# Side-chain swaps in a minibinder against a Fusobacteriaceae nucleotidyltransferase domain

The target was a polymerase beta nucleotidyltransferase domain-containing protein from Fusobacteriaceae, and the sequence used may represent just one domain of it.

Target sequence: MKFGLKERELDEIKVLYYLFPEIDEIVIFGSRARGDYSRVSDIDIAIKGDVDKIMYKIRDYFEESSIIYTVDVVNYISISNQDFKENIDSEGVIING

The site lay mainly along two target helices and their adjoining loops, where hydrophobic side chains sat among charged, mostly acidic ones. The binder was an 82-residue minibinder that faced this surface with its first and third helices.

Starting binder sequence: MSPRRRRHRRIRKPVRKILQQFMVEALIAFLKGEITKEEALALLDKARAMFDGYHAALGPEVLPPEWFEDFFGFTIRAVERQ

Predicted structure:
């Protein structure tokens, strides 16, 4: 059970690669990547790609999914805080489609 | 936004969600290895058939024929490349 996620929940994240051509890479970061999550921890996801215009579609997709926890999706390229970006780079785990 | 465009959005959004959810279930089954590539593509073609029914019922002004390709064409091609 990777990241404390059910197989279905992880698959719903992987499906993004099939729905949105703008996505280059999906990264899980935060507590679920570090391994210090609880059962109800948020799912922190950074999206790499030319995705600014489609971020709302990605968020809408997760709202309609089976995932009941908060899914926090950020546009990696748009991050202005360098420390935050470096944390994603160091602790993040790439999700392969 | 004009009243006509607002009405079109109220109809199109539920159609998009129904088709997307159907396709997501097929994609998950494919990712898990429960169905073959050929079976997954057949299910995605069924989503196109479902769209054709909505298009026939609602008309091209409400649901243009290119709409399915615009939203879901990439999905089909992504499976084909696997």
């Amino acid at each position: 059970m990777k990241f404390g996620l059910k197989e279905r929940e992880l698959d719903e994240i992987k499906v993004l690669y099939y729905l949105f051509p703008e996505i280059d890479e999906i990264v899980i970061f935060g507590s679920r990547a570090r391994g210090d999550y609880s059962r109800v921890s948020d799912i922190d996801i950074a999206i790499k790609g030319d995705v600014d215009k489609i971020m709302y579609k990605i968020r809408d997709y997760f709202e309609e999914s089976s995932i009941i926890y908060t899914v926090d999706v950020v546009n990696y390229i748009s991050i202005s805080n360098q420390d935050f970006k470096e944390n994603i780079d160091s602790e993040g785990v790439i999700i392969n489609g | 936004m004009s009243p006509r465009r607002r009405r079109h959005r109220r109809i199109r959004k539920p159609v998009r969600k129904i088709l997307q959810q159907f396709m997501v279930e097929a994609l998950i089954a494919f990712l898990k290895g429960e169905i073959t590539k050929e079976e997954a593509l057949a299910l995605l073609d069924k989503a196109r058939a479902m769209f054709d029914g909505y298009h026939a019922a609602l008309g091209p002004e409400v649901l243009p024929p290119e709409w399915f390709e615009d939203f879901f064409g990439f999905t089909i091609r992504a499976v084909e490349r696997q």

In the starting model, binder Val24, Leu27, Leu31 and Phe74 covered a patch formed by target Val15, Tyr18, Leu19, Phe20 and Pro21. Binder Arg16, Lys17 and Glu25 formed salt bridges with target Asp60, Glu64 and Arg8, respectively.

Each variant was made from the best design so far, called the current lead, and compared with it. All structures and binding outcomes were computed predictions, and none was measured.

1. E25S, in helix 1, raised predicted affinity sharply. Binder Glu25 had formed a salt bridge with target Arg8, whereas the shorter serine made a hydrogen bond to it, and the binder shifted on the target. Binder Gln20 gained packing against target Tyr61 and Glu64 and a hydrogen bond to the Tyr61 backbone. Meanwhile, binder Arg16 and Lys17 lost their salt bridges, and Val24 left target Val15. The benefit probably came from this new seating as a whole. The variant became the current lead.

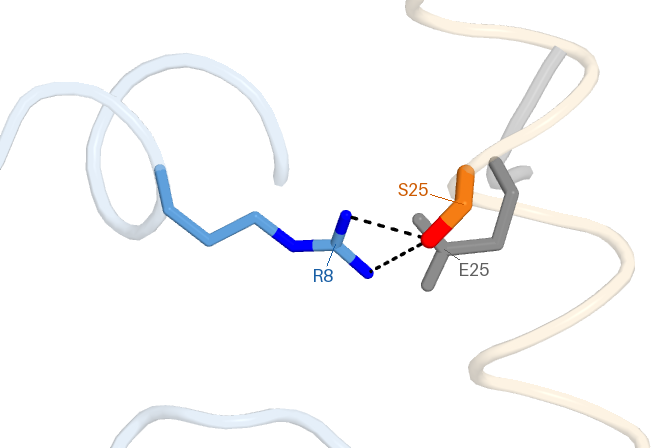
E25S beside target Arg8, with the old side chain in gray, the new one in orange and the target in blue. Dashes in these pictures mark polar contacts in a single prediction; the description keeps to bonds found in a majority of the models.

2. With K13Y+L27D, both in helix 1, the binder was predicted to bind far more weakly. In the lead, Lys13 had paired with target Glu63, and Leu27 had rested against target Leu19. The variant could not be placed reliably, so its contacts were unknown. Pressing a carboxylate against a hydrophobic patch is usually costly, but removing the lysine's charge could also have contributed. Neither swap was kept.

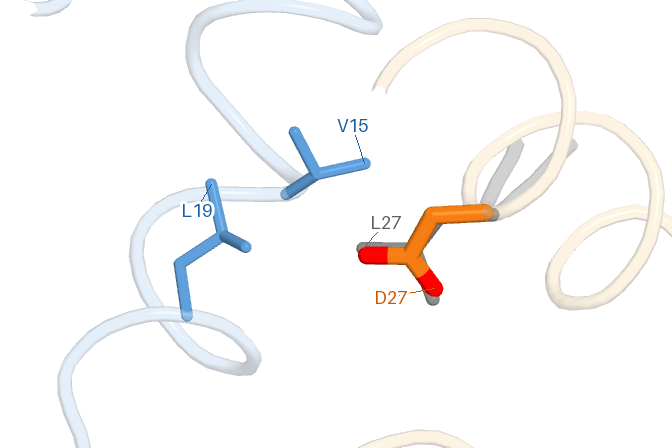
L27D, with the variant superimposed on the earlier design's pose, near target Val15 and Leu19.

3. The helix 1 swap Q20E was predicted to be deleterious. Glutamate still lay against target Tyr61 and Glu64 but lost the hydrogen bond to the Tyr61 backbone. A glutamine amide can donate a hydrogen bond to a backbone carbonyl, which a charged glutamate cannot. That difference, along with added negative charge beside target Glu64, plausibly explained the decline. The lead kept Gln20.

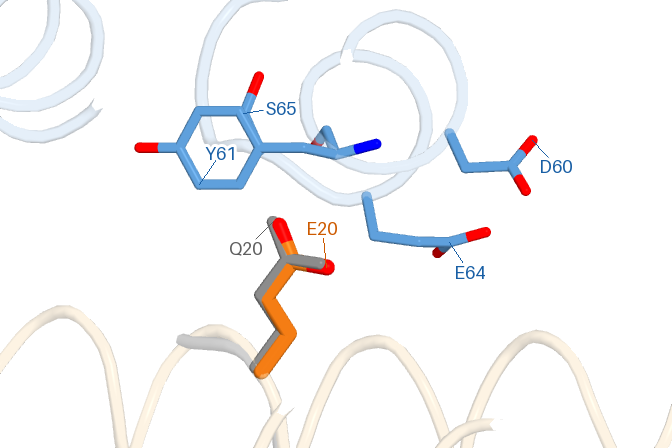
Q20E among target Asp60, Tyr61, Glu64 and Ser65.

4. R16H+F71Y, in helices 1 and 3, was predicted to destabilize the complex greatly. Binder position 16 only grazed target Glu64 with either residue. Binder Phe71 had contacted both Leu19 and Tyr61 of the target, but tyrosine retained only Tyr61. New salt bridges from binder Arg10 to target Asp60, and from binder Arg12 to target Asp60 and Glu64, did not compensate. The added hydroxyl may have suited this hydrophobic spot poorly, although neither swap was tested alone. Both were dropped.

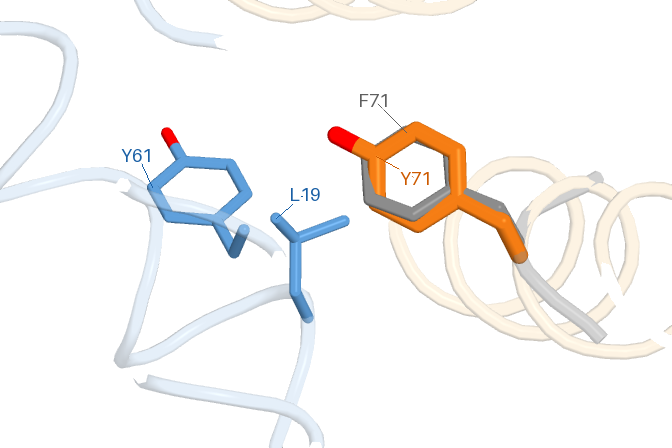
F71Y with target Leu19 and Tyr61.

5. With F71M alone, predicted affinity fell steeply. Methionine kept the contact with target Tyr61 but exchanged Leu19 for Phe20. Its neighbors also rearranged: binder Leu27 moved from target Leu19 to Val15, and binder Phe74 lost target Phe20 and Lys57, while binder Ile28 and Phe72 gained packing. In this lead, the ring of Phe71 may have helped hold the surrounding side chains in place. The swap was not kept.

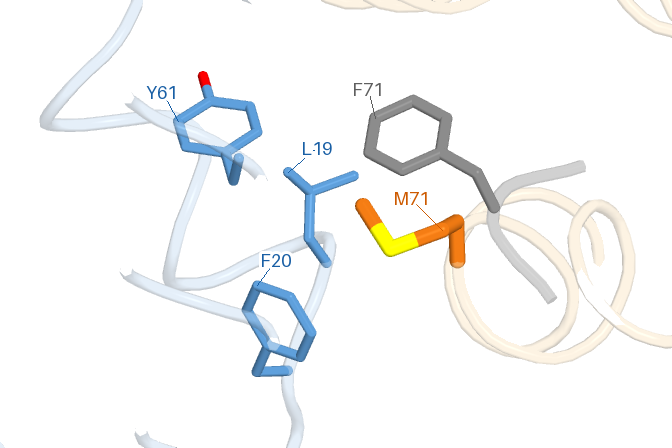
F71M near target Leu19, Phe20 and Tyr61.

6. W67F, in helix 3, made the design less likely to bind, by the model. Binder Trp67 had only brushed target Asp60, and the smaller phenylalanine made no persistent contact with the target. So marginal a contact did not readily explain the result, though the larger ring might have supported the binder's own fold. Trp67 stayed in the lead.

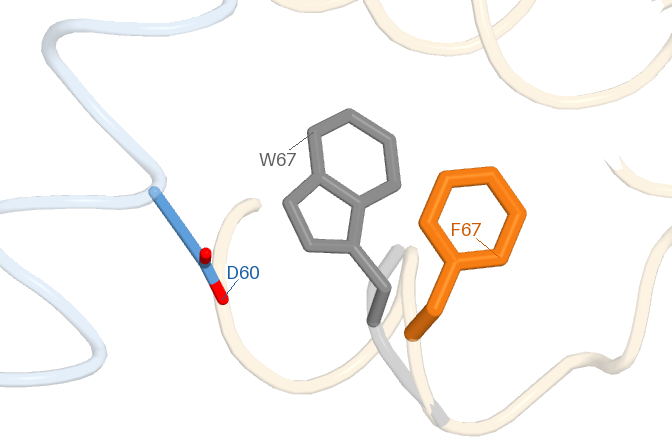
W67F and target Asp60.

7. The variant R5E+F74R, changed in helices 1 and 3, was predicted to bind more tightly. Binder position 5 had no lasting target contact before or after. Phe74 had lain against target Phe20 and Lys57, whereas Arg74 packed against Leu19 and Phe20, hydrogen-bonded to the Leu19 backbone and formed a salt bridge with Glu22. Arginine's aliphatic stem and charged tip seemed to suit this border between nonpolar and acidic surface, despite the nearby positive charge of target Lys57. The contacts pointed to position 74, but no variant separated the swaps. Both were carried forward with E25S as the current lead.

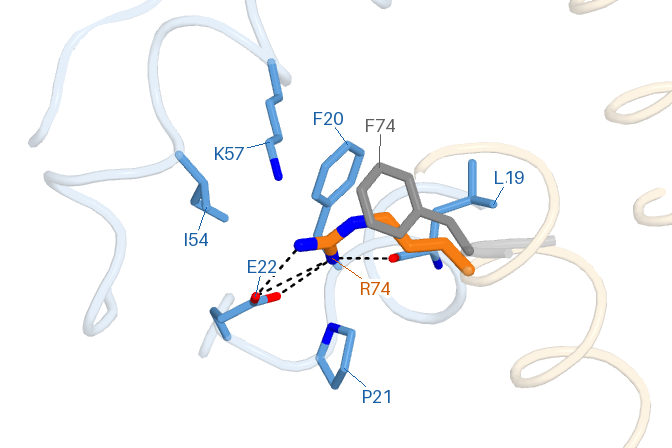
F74R with target Leu19, Phe20, Pro21, Glu22, Ile54 and Lys57.

8. D70Y, in helix 3, was predicted to be neutral. The salt bridge from binder Asp70 to target Lys57 gave way to tyrosine packing against the same lysine, and binder Arg74 no longer sat close to that like charge. Binder Lys13 gained a hydrogen bond to the backbone of target Glu63, while binder Lys17 lost contact with target Glu64. The gains and losses may have cancelled, and the lead was unchanged.

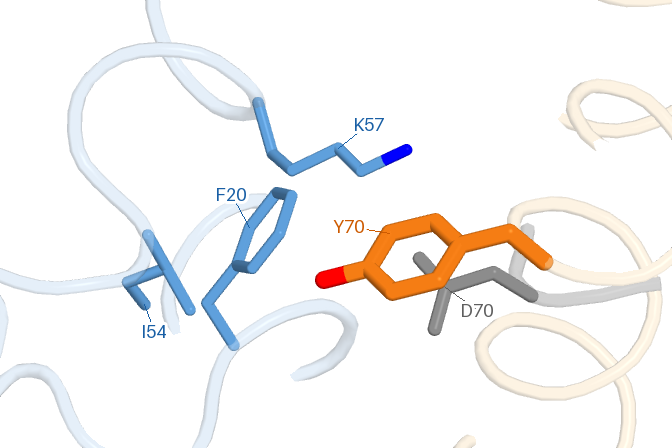
D70Y near target Phe20, Ile54 and Lys57.

9. K17R+T75V, in helices 1 and 3, left predicted affinity about where it was. Arginine lay against target Glu64 as lysine had, preserving the positive charge. Valine made fuller contact with target Leu19 than the similarly shaped but more polar threonine. Although that was a reasonable chemical match, the pair brought no clear advantage and was not adopted.

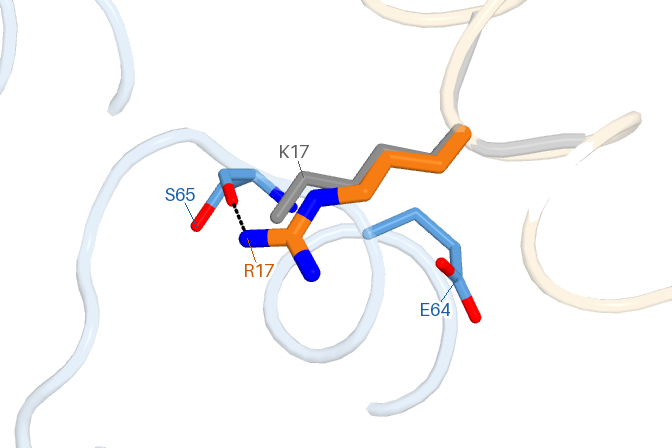
K17R beside target Glu64 and Ser65.

10. After Q21N, in helix 1, the design was about as likely to bind, by the model. Binder Gln21 had hydrogen-bonded to target Arg8, Glu12 and the Glu64 backbone, and had rested against Ser65. Asparagine, shorter by a methylene group, only skimmed these residues. The lost bonds may have been worth little because polar groups at a surface can bond to water instead. The lead retained Gln21.

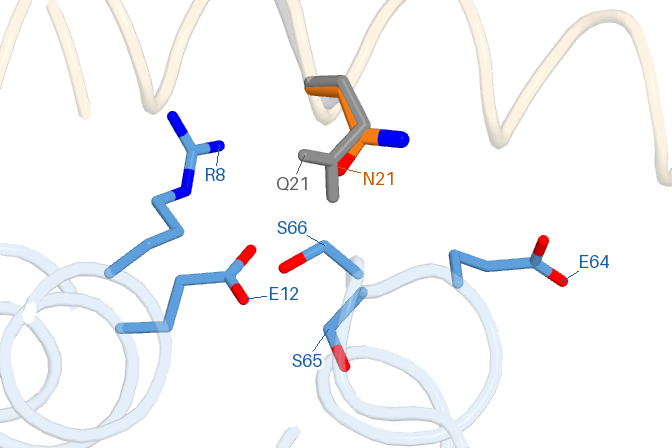
Q21N among target Arg8, Glu12, Glu64, Ser65 and Ser66.

11. The helix 3 pair F71L+T75V was predicted neither to stabilize nor to destabilize the complex appreciably. Leucine lost the contact with target Tyr61 and only just reached Leu19, while binder Val75 packed against that same target leucine. The valine may have compensated, or this lead may have depended little on the ring at position 71. Neither swap was carried forward.

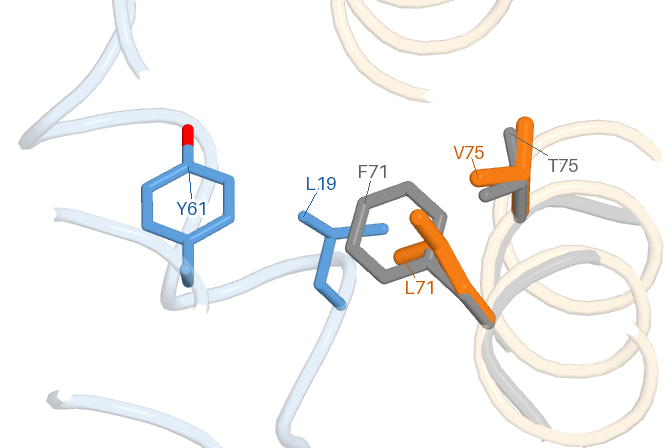
F71L+T75V with target Leu19 and Tyr61.

12. F71E+R74Y, also in helix 3, was predicted to be strongly deleterious. Binder Glu71 made no stable target contact. Tyr74 kept the packing against target Leu19 and Phe20 and hydrogen-bonded to Lys57, but lacked arginine's links to Glu22 and the Leu19 backbone. Binder Asp70 also lost its salt bridge and Gln21 its bond to target Glu12, despite new contacts from binder Thr75, Ala78 and Arg81. A charge facing hydrophobic surface, the loss of arginine, or both could have been responsible. The variant was set aside.

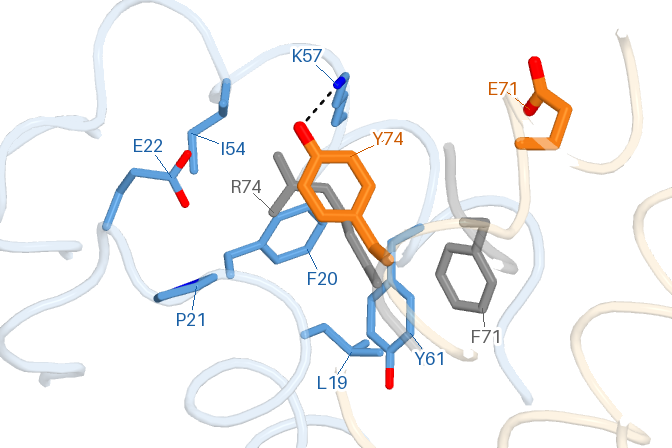
F71E+R74Y near target residues including Leu19, Phe20, Glu22, Lys57 and Tyr61.

13. With K17R+L31I, both in helix 1, predicted affinity held steady. This time binder Arg17 added a salt bridge with target Glu64 and a hydrogen bond to the Ser65 backbone, and binder Lys13 gained packing against Glu64. Isoleucine at position 31 met target Tyr18 as leucine had. The extra polar contacts may only have repaid the cost of ordering a flexible side chain and shedding its water. The lead stood.

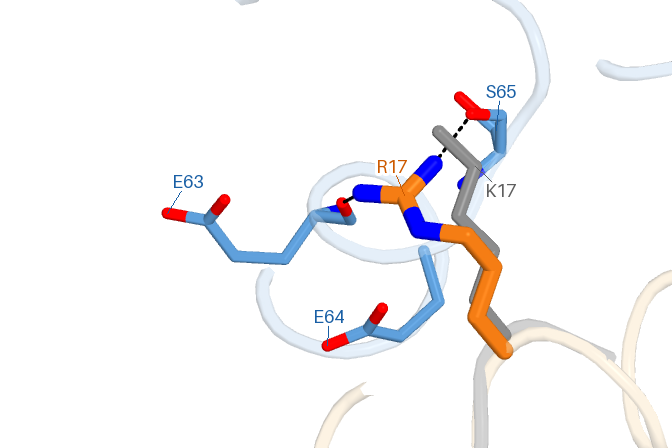
K17R with target Glu63, Glu64 and Ser65.

14. Q21N+T75S, in helices 1 and 3, had a neutral predicted effect. Binder Asn21 again gave up glutamine's hydrogen bonds, and Ser75 made only glancing contact with target Leu19, like the threonine before it. The result suggested that neither the reach of Gln21 nor the methyl group of Thr75 contributed much. Neither swap was retained.

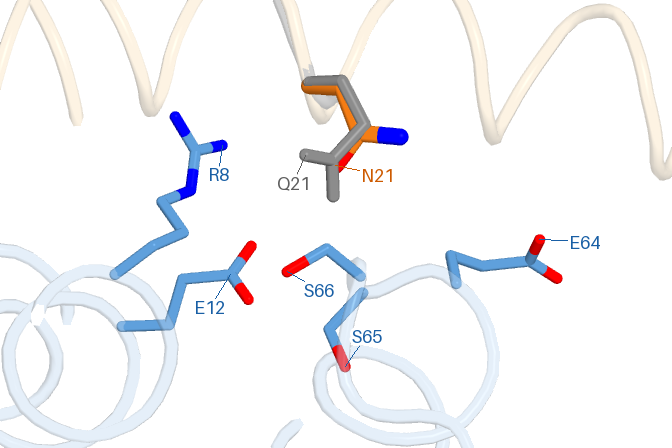
Q21N shown with target Arg8, Glu12, Glu64, Ser65 and Ser66.

15. The Q21G variant was predicted to bind about as tightly as the current lead. Removing this helix 1 side chain left only a faint contact with target Arg8. Glycine also tends to weaken helices, so this was a demanding test, and it strengthened the inference that binder Gln21 was dispensable despite its hydrogen bonds. The lead stayed the same.

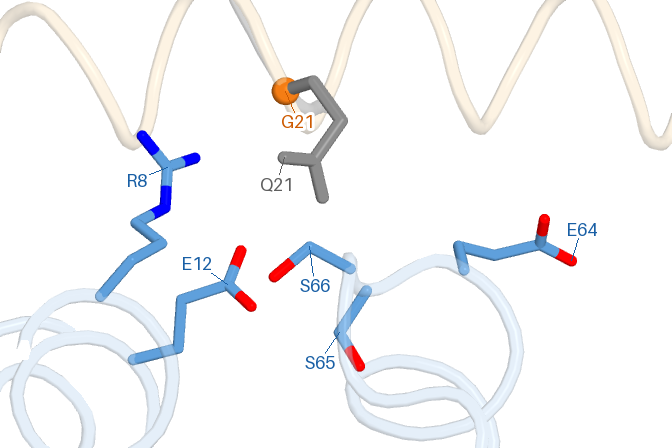
Q21G near target Arg8, Glu12, Glu64, Ser65 and Ser66.

16. G53A+T75V, in helices 2 and 3, made no clear difference to predicted affinity. Neither glycine nor alanine at binder position 53 engaged the target consistently, and Val75 once more settled against target Leu19. Alanine generally favors helices and valine added nonpolar contact, but neither property appeared to be limiting here. The pair was not kept.

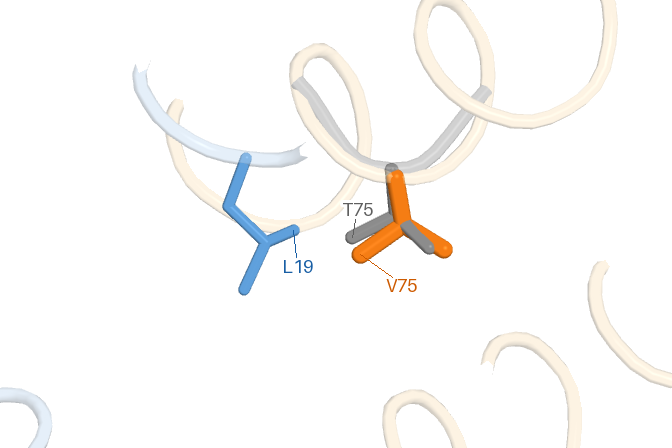
T75V beside target Leu19.

17. F71M, now made in the lead carrying R5E+F74R, was predicted to be neutral. Methionine only brushed target Leu19, Phe20 and Tyr61, where phenylalanine had packed against Leu19 and Tyr61. The same swap had caused a large predicted loss in variant 5, so its effect depended on the rest of the binder. Perhaps Arg74 anchored helix 3 well enough to make the ring less important. The swap was not adopted.

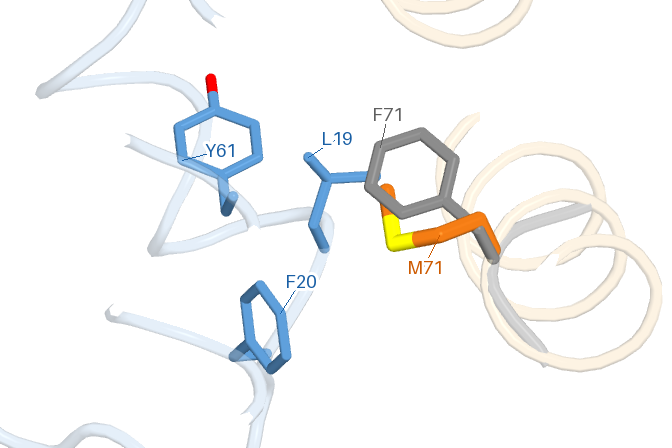
F71M shown with target Leu19, Phe20 and Tyr61.

The best design overall was variant 7, which carried R5E+E25S+F74R relative to the start. It was predicted to bind far more tightly than the starting design, and its interface was modelled with confidence.

Final binder sequence: MSPRERRHRRIRKPVRKILQQFMVSALIAFLKGEITKEEALALLDKARAMFDGYHAALGPEVLPPEWFEDFFGRTIRAVERQ

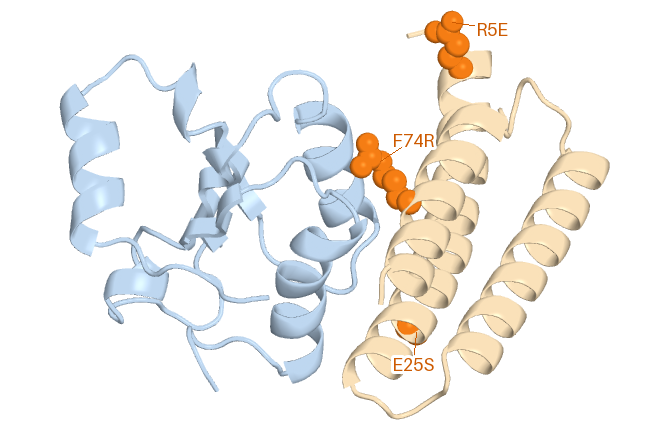
The whole final complex, with the target in pale blue, the binder in pale orange and the side chains that differ from the start as orange spheres.

Along binder helix 1, the predictions favored a small polar serine over glutamate at position 25, facing target Arg8, and a neutral amide at position 20 to bond with the backbone of target Tyr61. Hydrophobic Leu27 and Leu31 covered target Val15, Leu19 and Tyr18, with Ala78 and Gln82 from the binder's far end also meeting Tyr18. Positive side chains matched the acidic edges, binder Lys13 pairing with target Glu63 and Glu64, and binder Lys32 with target Glu7 and Asp11. Those hydrophobic and charged roles were seen in the model but not tested singly.

Along helix 3, the predictions favored tryptophan at position 67 and, in company with Glu5, arginine at position 74, where it reached target Leu19, Phe20 and Glu22. Phenylalanine was the most dependable choice at binder position 71, although methionine, or leucine together with Val75, was tolerated once R5E+F74R was present. Binder positions 17, 21, 31, 53, 70 and 75 accepted the swaps tried without clear predicted gain.

The predictions argued against glutamate at binder position 20 and, on the evidence of paired swaps only, against acidic residues at positions 27 and 71 or tyrosine at 71. Overall, they favored nonpolar side chains over the patch around target Leu19, bordered by well-placed hydrogen-bond donors, and did not reliably reward extra salt bridges.